Scientist: This site on a MaoC-like domain-containing protein mixes hydrophobic side chains with charged ones across its strands and loops. A binder has to cover the greasy patches without burying charges that have no partner.

The target is: MKNPNPDKDKRYDIPVWNQDVKLYEDYEVGEVDRSLRRTISEGEVMLFNSLVLDMHPYVGDDIWAREHGLFKKRLVPGAMVFSYGLGLFAHNNVNTFSYGYDKLRFIKPTFIGDTIYGMRTLLEKTPKYENMGLFKVSYEIFRADNEELVLYTEHLQTVLYRTSQAENLKAEGKETL

The starting design, a 63-residue helical minibinder, is: MTFKEILKFMYNKETAESLLETYENTLARIALQKKIGQQELSEETIQNLKKDYQEIKDFIKSQ

The predicted pose of the binder on its target:
């Protein structure tokens, strides 16, 4: 059934929210973003393990973890903390592309039932490629239960220019001598 | 298990030096953000980071 008065019901014609269209020049080094918090449930961990085939007993076998594991509890897999840490940030920018990750460290254990949140910061921006600049963004994942750092990485992202590589090299003072 | 015990069982000098760099980056960011009034981490969290940083330095020195 068609809406008999589509123009009167424009409230459903909502722009895509949570979409950012900023370009390379619109960012400033030092910008920081804090994520929402999330509690990691047993069900999520066991499902993740099944999907990615993480068969290690310190994540999947509670008896083994208690009897033989270094931490005496089942762990949340480091890859799950990493994936959740990236996903906790709600904003998407259509002009950015993931290139890679540097310095990924699983610093301290995360356990089933822990609550995590993240901080991310633009550390560097460089007009590295003809059509895109390169961002280095730190991700710091904390365990909210005790406010300890559990994961660090640097996300390498490419970002479209508004102007050009040449204009940004000039503006940032990165001339060849 | 304490962070000192984690360092002892799971790190060596080289990997602890890499970890120290991670903490240096985080502490430098926090200092910058305090200066410009944008620091959002609690004082508890900052003190935990500083304690961890010192424990890593002590571990490296003992190696």
């Amino acid at each position: 059934m068609k809406n008999p008065n589509p123009d009167k019901d424009k409230r459903y014609d909502i722009p895509v929210w949570n979409q950012d269209v900023k370009l390379y020049e619109d960012y400033e080094v030092g910008e920081v973003d804090r994520s929402l918090r999330r509690t990691i449930s047993e069900g999520e961990v066991m499902l993740f393990n099944s999907l990615v085939l993480d068969m290690h007993p310190y994540v999947g076998d509670d008896i083994w973890a208690r009897e033989h594991g270094l931490f005496k509890k089942r762990l949340v897999p480091g890859a799950m903390v990493f994936s959740y840490g990236l996903g906790l940030f709600a904003h998407n920018n259509v002009n950015t592309f993931s290139y890679g990750y540097d310095k990924l460290r699983f610093i301290k254990p995360t356990f089933i039932g822990d609550t995590i949140y993240g901080m991310r910061t633009l550390l560097e921006k460089t007009p590295k490629y003809e059509n895109m600049g390169l961002f280095k963004v730190s991700y710091e994942i904390f365990r909210a239960d005790n406010e300890e750092l559990v994961l660090y990485t640097e996300h390498l992202q490419t970002v479209l220019y508004r102007t050009s590589q040449a204009e940004n090299l000039k503006a940032e003072g990165k001339e060849t001598l | 298990m304490t962070f000192k015990e984690i360092l002892k069982f799971m790190y060596n000098k080289e990997t602890a030096e890499s970890l120290l760099e991670t903490y240096e980056n985080t502490l430098a960011r926090i200092a910058l953000q305090k200066k410009i009034g944008q620091q959002e981490l609690s004082e508890e969290t900052i003190q935990n980071l500083k304690k961890d940083y010192q424990e890593i330095k002590d571990f490296i020195k003992s190696q």

Colleague: Every structure and outcome we discuss is a computed prediction, with no experimental check.

Scientist: Tell me whether the binder mutation D52Q affects binding.

Colleague: It seems to: predicted binding weakens sharply. Asp52, on the binder's third helix, forms a salt bridge with target Lys108. Glutamine lacks the charge, and the mutant cannot be placed reliably, which suggests that this pair is an anchor. We keep the start as our working design.

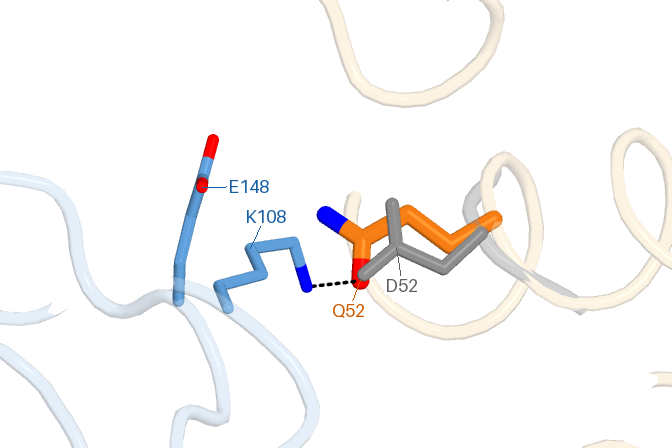
D52Q is shown near target Lys108 and Glu148, with the old side chain gray, the new one orange and target residues blue. Each close-up shows one of several predicted models, with close polar atoms joined by dashes; only those that persist from model to model count as bonds in the text.

Scientist: Does Y11F+T45Y cost us anything in binding?

Colleague: Yes, much of the predicted binding is lost, and no dependable pose remains. Binder loop residue Tyr11 only grazes the target, whereas third-helix Thr45 rests against target Phe142 and hydrogen-bonds to Glu147. Tyrosine may be too bulky there, but either mutation could be responsible.

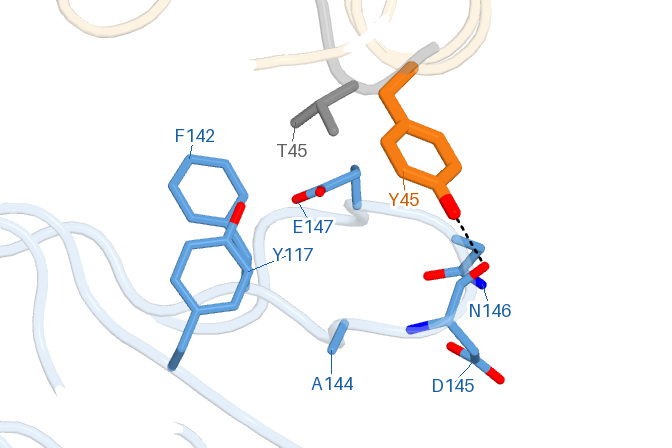
T45Y is shown with target Tyr117, Phe142 and Glu147.

Scientist: Should I expect L19V to boost binding?

Colleague: Yes, a boost is predicted. Leu19, on the binder's second helix, contacts target Ile107; valine touches both Ile107 and Arg105. Binder Ile6 also reaches target Pro109, so the shorter side chain may let the helices settle closer. This becomes the working design.

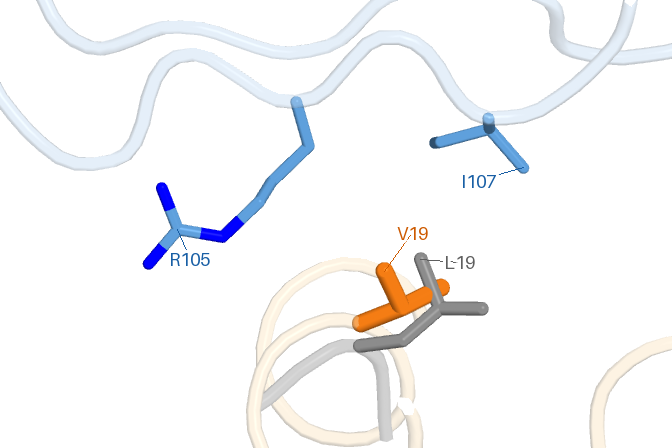
L19V is shown with target Arg105 and Ile107.

Scientist: Does the E21Y+T26H mutant bind more tightly than the working design?

Colleague: No, far less tightly in the prediction, with no trustworthy placement. On the binder's second helix, Glu21 pairs with target Lys103 and Thr26 hydrogen-bonds to target Glu140. Two rings remove that salt bridge and may crowd the strands.

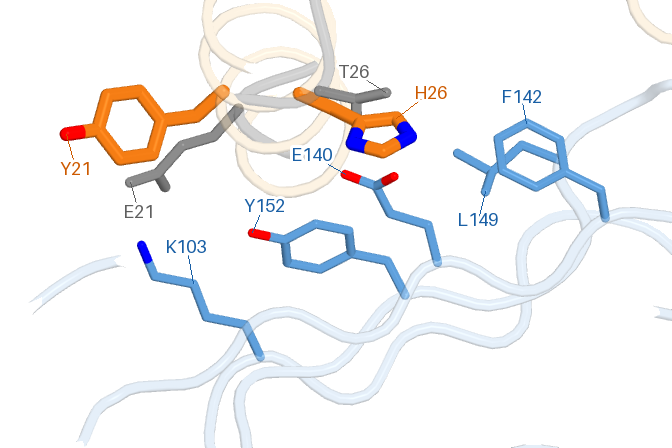
E21Y+T26H is laid onto the earlier pose, near target Lys103, Glu140 and Tyr152.

Scientist: Is T26L a neutral change as far as binding goes?

Colleague: Yes, about neutral, as modelled. Leucine still lies against target Glu140 but cannot hydrogen-bond to it. Binder Arg29 gains contacts with target Leu123 and Ser138, perhaps offsetting losses that include binder Glu21's salt bridge. The working design keeps threonine.

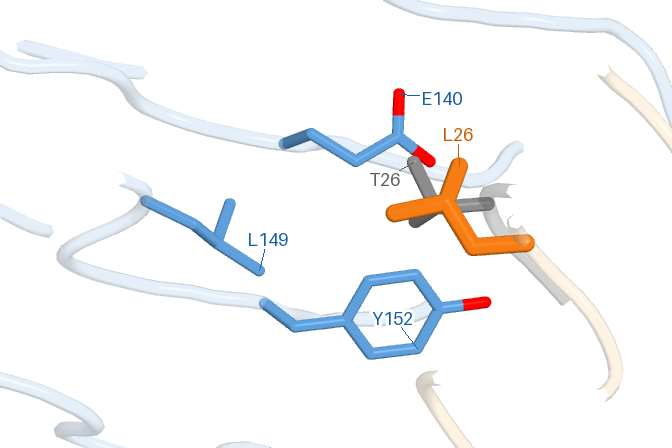
T26L is shown with target Glu140, Leu149 and Tyr152.

Scientist: Tell me whether S18E+T22V+T26E affects binding.

Colleague: It seems to: computed binding weakens. Along the binder's second helix, Glu18 loses serine's hydrogen bond to target Arg105, while Val22 stays against target Tyr152. Binder Glu26 sits close to target Glu140, so repulsion is a plausible contributor.

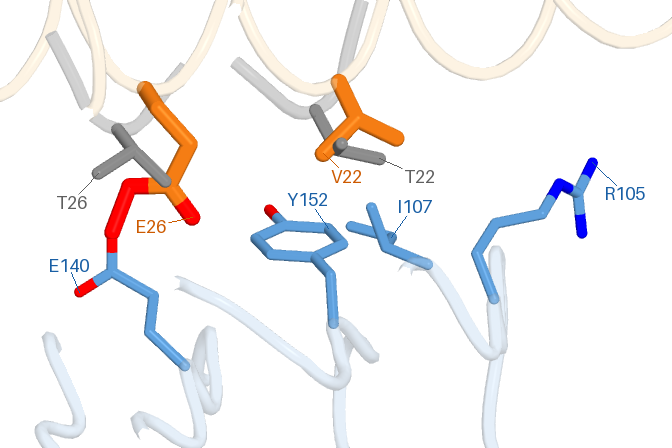
T22V and T26E are shown with target Arg105, Ile107, Glu140 and Tyr152.

Scientist: Does F3D cost us any binding?

Colleague: Yes, the predicted loss is large. Phe3, on the binder's first helix, covers target Ile107 and Lys108. With aspartate, the pose becomes uncertain. Even beside a lysine, a small acid apparently cannot replace the ring's nonpolar surface.

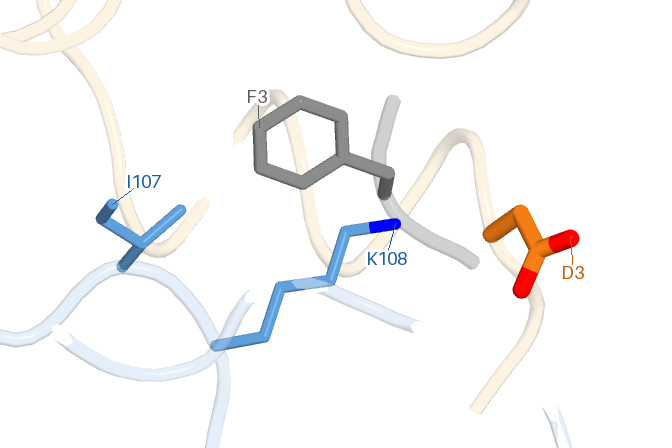
F3D is shown with target Ile107 and Lys108.

Scientist: Should I expect a boost from T22V+Y23V?

Colleague: Yes, expect a boost. On the second helix, valine swaps Thr22's hydroxyl for a methyl and touches target Arg105 and Ile107 as well as Tyr152. Binder Val23 gives up most of tyrosine's contact with target Ile107 and Leu149. Binder Tyr11 gains a hydrogen bond to the target's Phe106 backbone, while Thr26 loses its bond to target Glu140. Removing the ring may let the binder reseat, though neither mutation is isolated. Both carry forward.

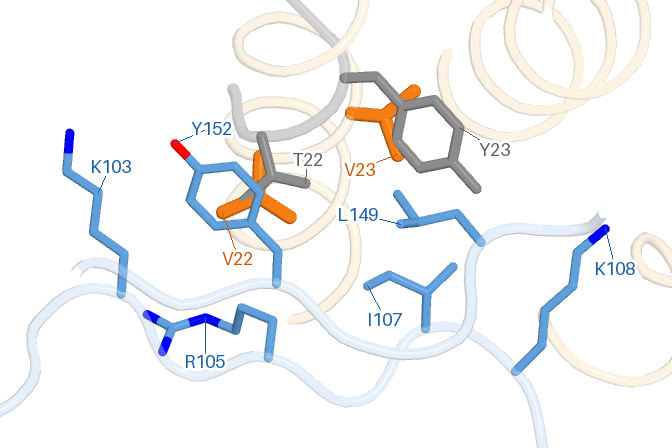
T22V+Y23V is shown with target Arg105, Ile107, Leu149 and Tyr152.

Scientist: Does F3Y+F9N bind more tightly than that working design?

Colleague: Yes, it is predicted to. On the binder's first helix, Tyr3 preserves the ring's packing and adds a hydrogen bond to the target's Ile107 backbone. Binder Asn9 touches target Leu70, as phenylalanine does. Binder Val23 also reaches target Ile107. The new bond may help, but the gain belongs to the pair, and we keep both.

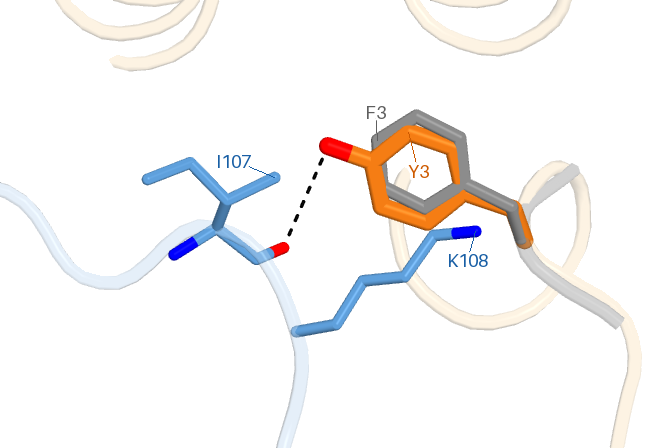
F3Y is shown with target Ile107 and Lys108.

Scientist: Is M1V+M10I+N25K neutral for binding?

Colleague: No, it's predicted to be beneficial. The binder's terminal Val1 and first-helix Ile10 cover target Leu70 and Phe71, like the methionines they replace. Second-helix Lys25 retains asparagine's contact with target Tyr152 and adds a salt bridge to Glu154. That pairing, or the less flexible hydrophobic side chains, could explain the gain. All three join the working design.

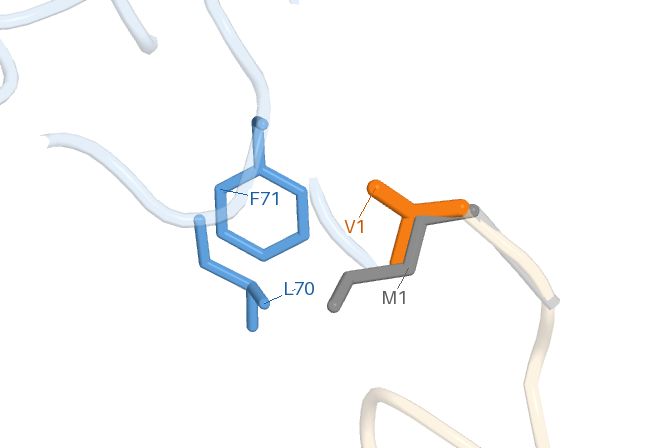
M1V is shown with target Leu70 and Phe71.

Scientist: Tell me whether T26E+E44Q+D52N affects binding.

Colleague: It seems to: modelled binding falls steeply, leaving no reliable pose. The mutant puts an acid beside target Glu140, neutralizes third-helix Glu44 beside target Glu147, and removes the charge that pairs with target Lys108. The first and last changes echo earlier setbacks, though their shares are unknown.

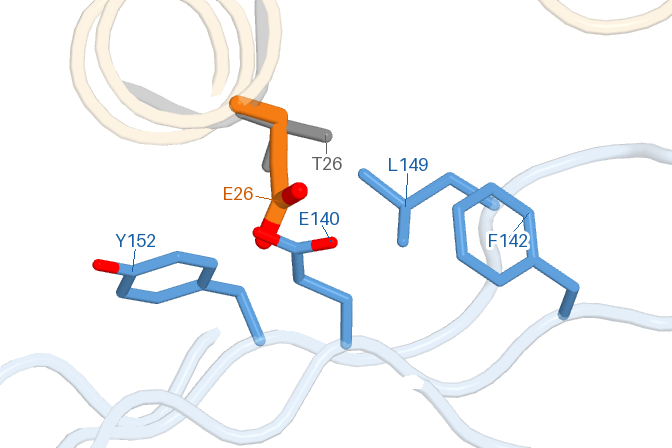
T26E is laid onto the earlier pose, near target Glu140, Phe142, Leu149 and Tyr152.

Scientist: Does R29S+E44Y cost us anything?

Colleague: Yes, a great deal of predicted binding. Arg29, on the binder's second helix, lies against target Thr121 and forms a salt bridge with Glu140; serine keeps only the Thr121 contact. Binder Tyr44 still touches target Glu147. Nearby hydrogen bonds rearrange, and the missing charge pair is a likely contributor.

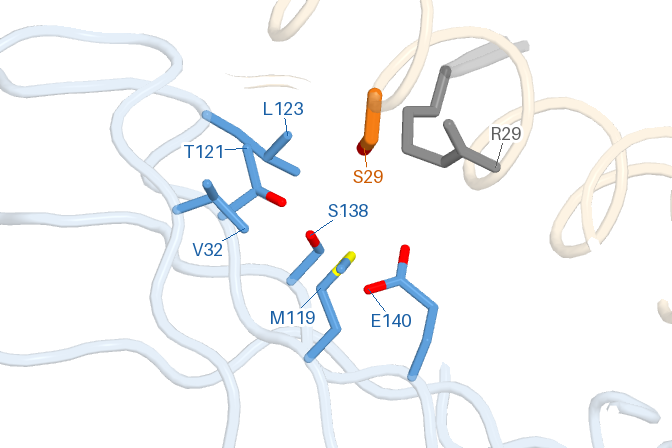
R29S is shown with target Thr121 and Glu140.

Scientist: Should I expect E40D+D52S to boost binding?

Colleague: No, expect a decline. Binder loop residue 40 bonds to target Arg34 through its own backbone, so shortening the side chain preserves that link. Binder Ser52 hydrogen-bonds to target Lys108, probably only a partial substitute for the salt bridge.

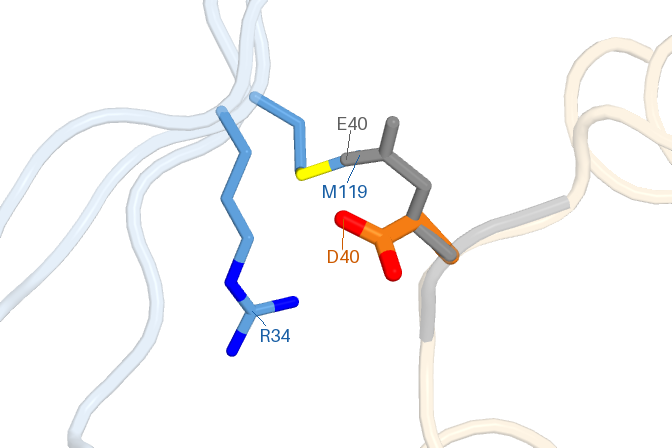
E40D is shown with target Arg34 and Met119.

Scientist: Does V1L+Y11V+R29Y bind more tightly than the working design?

Colleague: No, much less tightly by prediction, and its placement is unresolved. Leucine keeps the binder's terminus hydrophobic, but the other mutations remove the tyrosine that bonds to target Phe106 and the arginine that pairs with target Glu140. Either loss could matter.

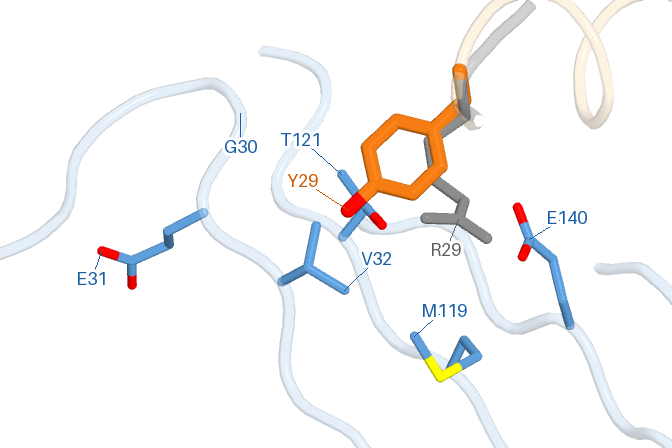
R29Y is laid onto the earlier pose, near target Val32, Thr121 and Glu140.

Scientist: Is E21Q+K25L+L41S a neutral change?

Colleague: No, it's detrimental in the prediction. Binder Gln21 and Leu25 forfeit the salt bridges to target Lys103 and Glu154, although the leucine rests against Lys103 and Tyr152. In the binder's loop, Ser41 abandons leucine's hydrophobic patch on target Tyr117, Met119 and Phe142. Charge pairing and burial may both contribute.

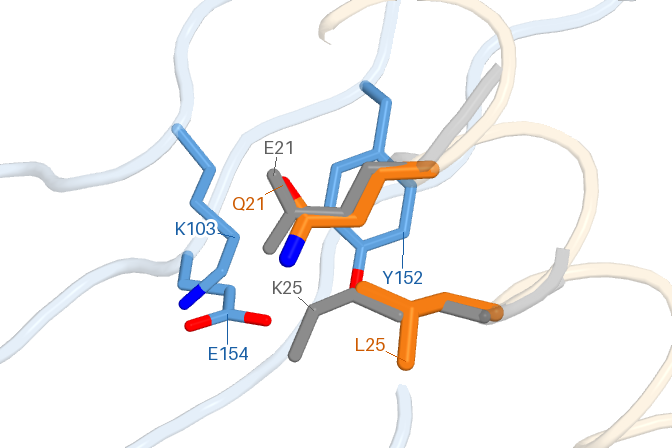
E21Q and K25L are shown with target Lys103, Tyr152 and Glu154.

Scientist: Tell me whether Y3W+T45I affects binding.

Colleague: It seems to: predicted binding weakens greatly. Both binder positions keep their packing partners, but Trp3 loses the hydrogen bond to the target's Ile107 backbone, and Ile45 loses the one to target Glu147. Extra hydrophobic bulk seems a poor trade for those hydroxyls.

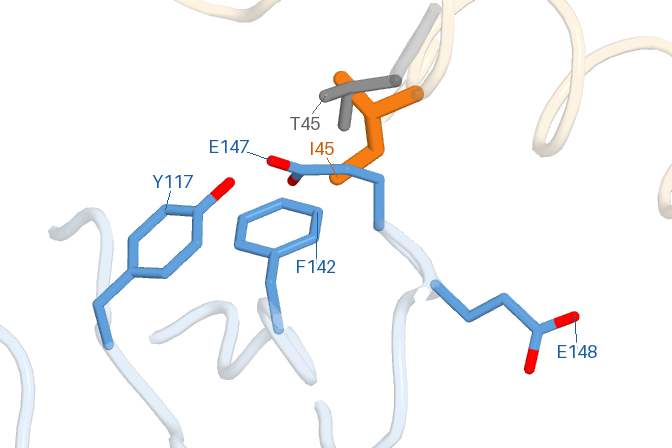
T45I is shown with target Phe142 and Glu147.

Scientist: Does Y3I+Y11A cost us binding?

Colleague: Yes, a loss is predicted. Binder Ile3 still touches target Ile107 and Lys108, while Ala11 makes no lasting contact. Both tyrosines' bonds to the target backbone disappear, along with some packing against target Leu70 and Pro109, suggesting that this end of the binder loosens.

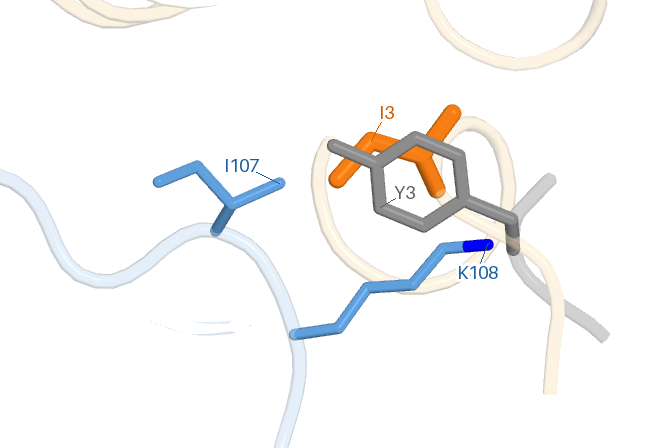
Y3I is shown with target Ile107 and Lys108.

Scientist: Should I expect E21L+R29K to boost binding?

Colleague: No, expect a steep decline. Binder Leu21 loses hold of target Lys103, and the binder adopts a different pose, with its Lys29 pairing with target Glu147 instead of Glu140. Arginine's reach and shape may matter beyond its charge, though the other mutation clouds that reading.

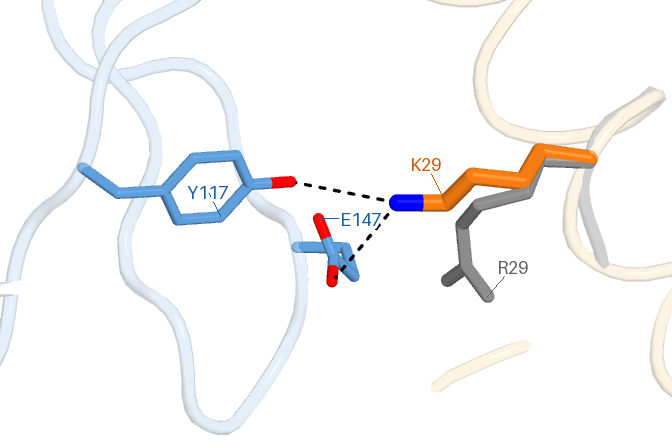
R29K is shown near target Tyr117 and Glu147, with the old binder laid onto the new pose.

Scientist: Which design comes out best overall?

Colleague: The working design carrying M1V+F3Y+F9N+M10I+L19V+T22V+Y23V+N25K. It is predicted to bind far better than the start, with a confidently modelled interface.

Its sequence is: VTYKEILKNIYNKETAESVLEVVEKTLARIALQKKIGQQELSEETIQNLKKDYQEIKDFIKSQ

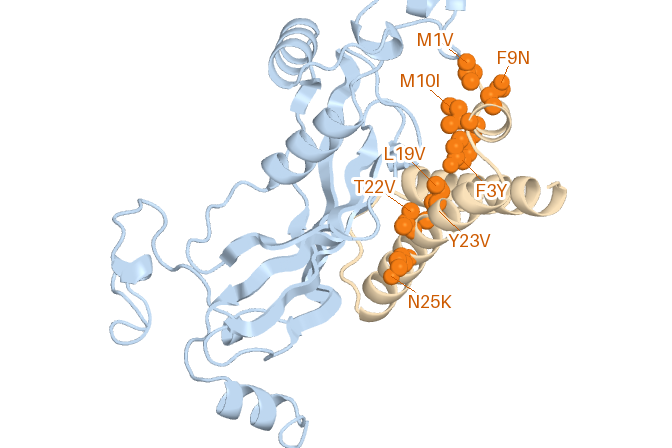
The final complex shows the target in pale blue, the binder in pale orange and side chains that differ from the start as orange spheres.

Scientist: So what does this target want from a binder?

Colleague: The predictions favor compact hydrophobic packing bordered by matched charges. Binder valines at 19, 22 and 23 gather around target Ile107; binder Val1, Ile6 and Ile10 cover the target's Leu70 and Phe71 patch; and binder Leu41 and Leu49 cover target Phe142. They also favor binder tyrosines at 3 and 11, bonding to the target backbone, and Thr45, bonding to target Glu147.

For charges, they favor binder acids at 52 and 21 facing target Lys108 and Lys103, with binder Arg29 and Lys25 facing target Glu140 and Glu154. Single mutations support Asp52, Val19 and a ring over an acid at 3; the rest is inferred from contacts and combined changes. The predictions argue against neutralizing Asp52, putting an acid at binder position 26, replacing Arg29, or trading hydrogen-bonding hydroxyls for bulk.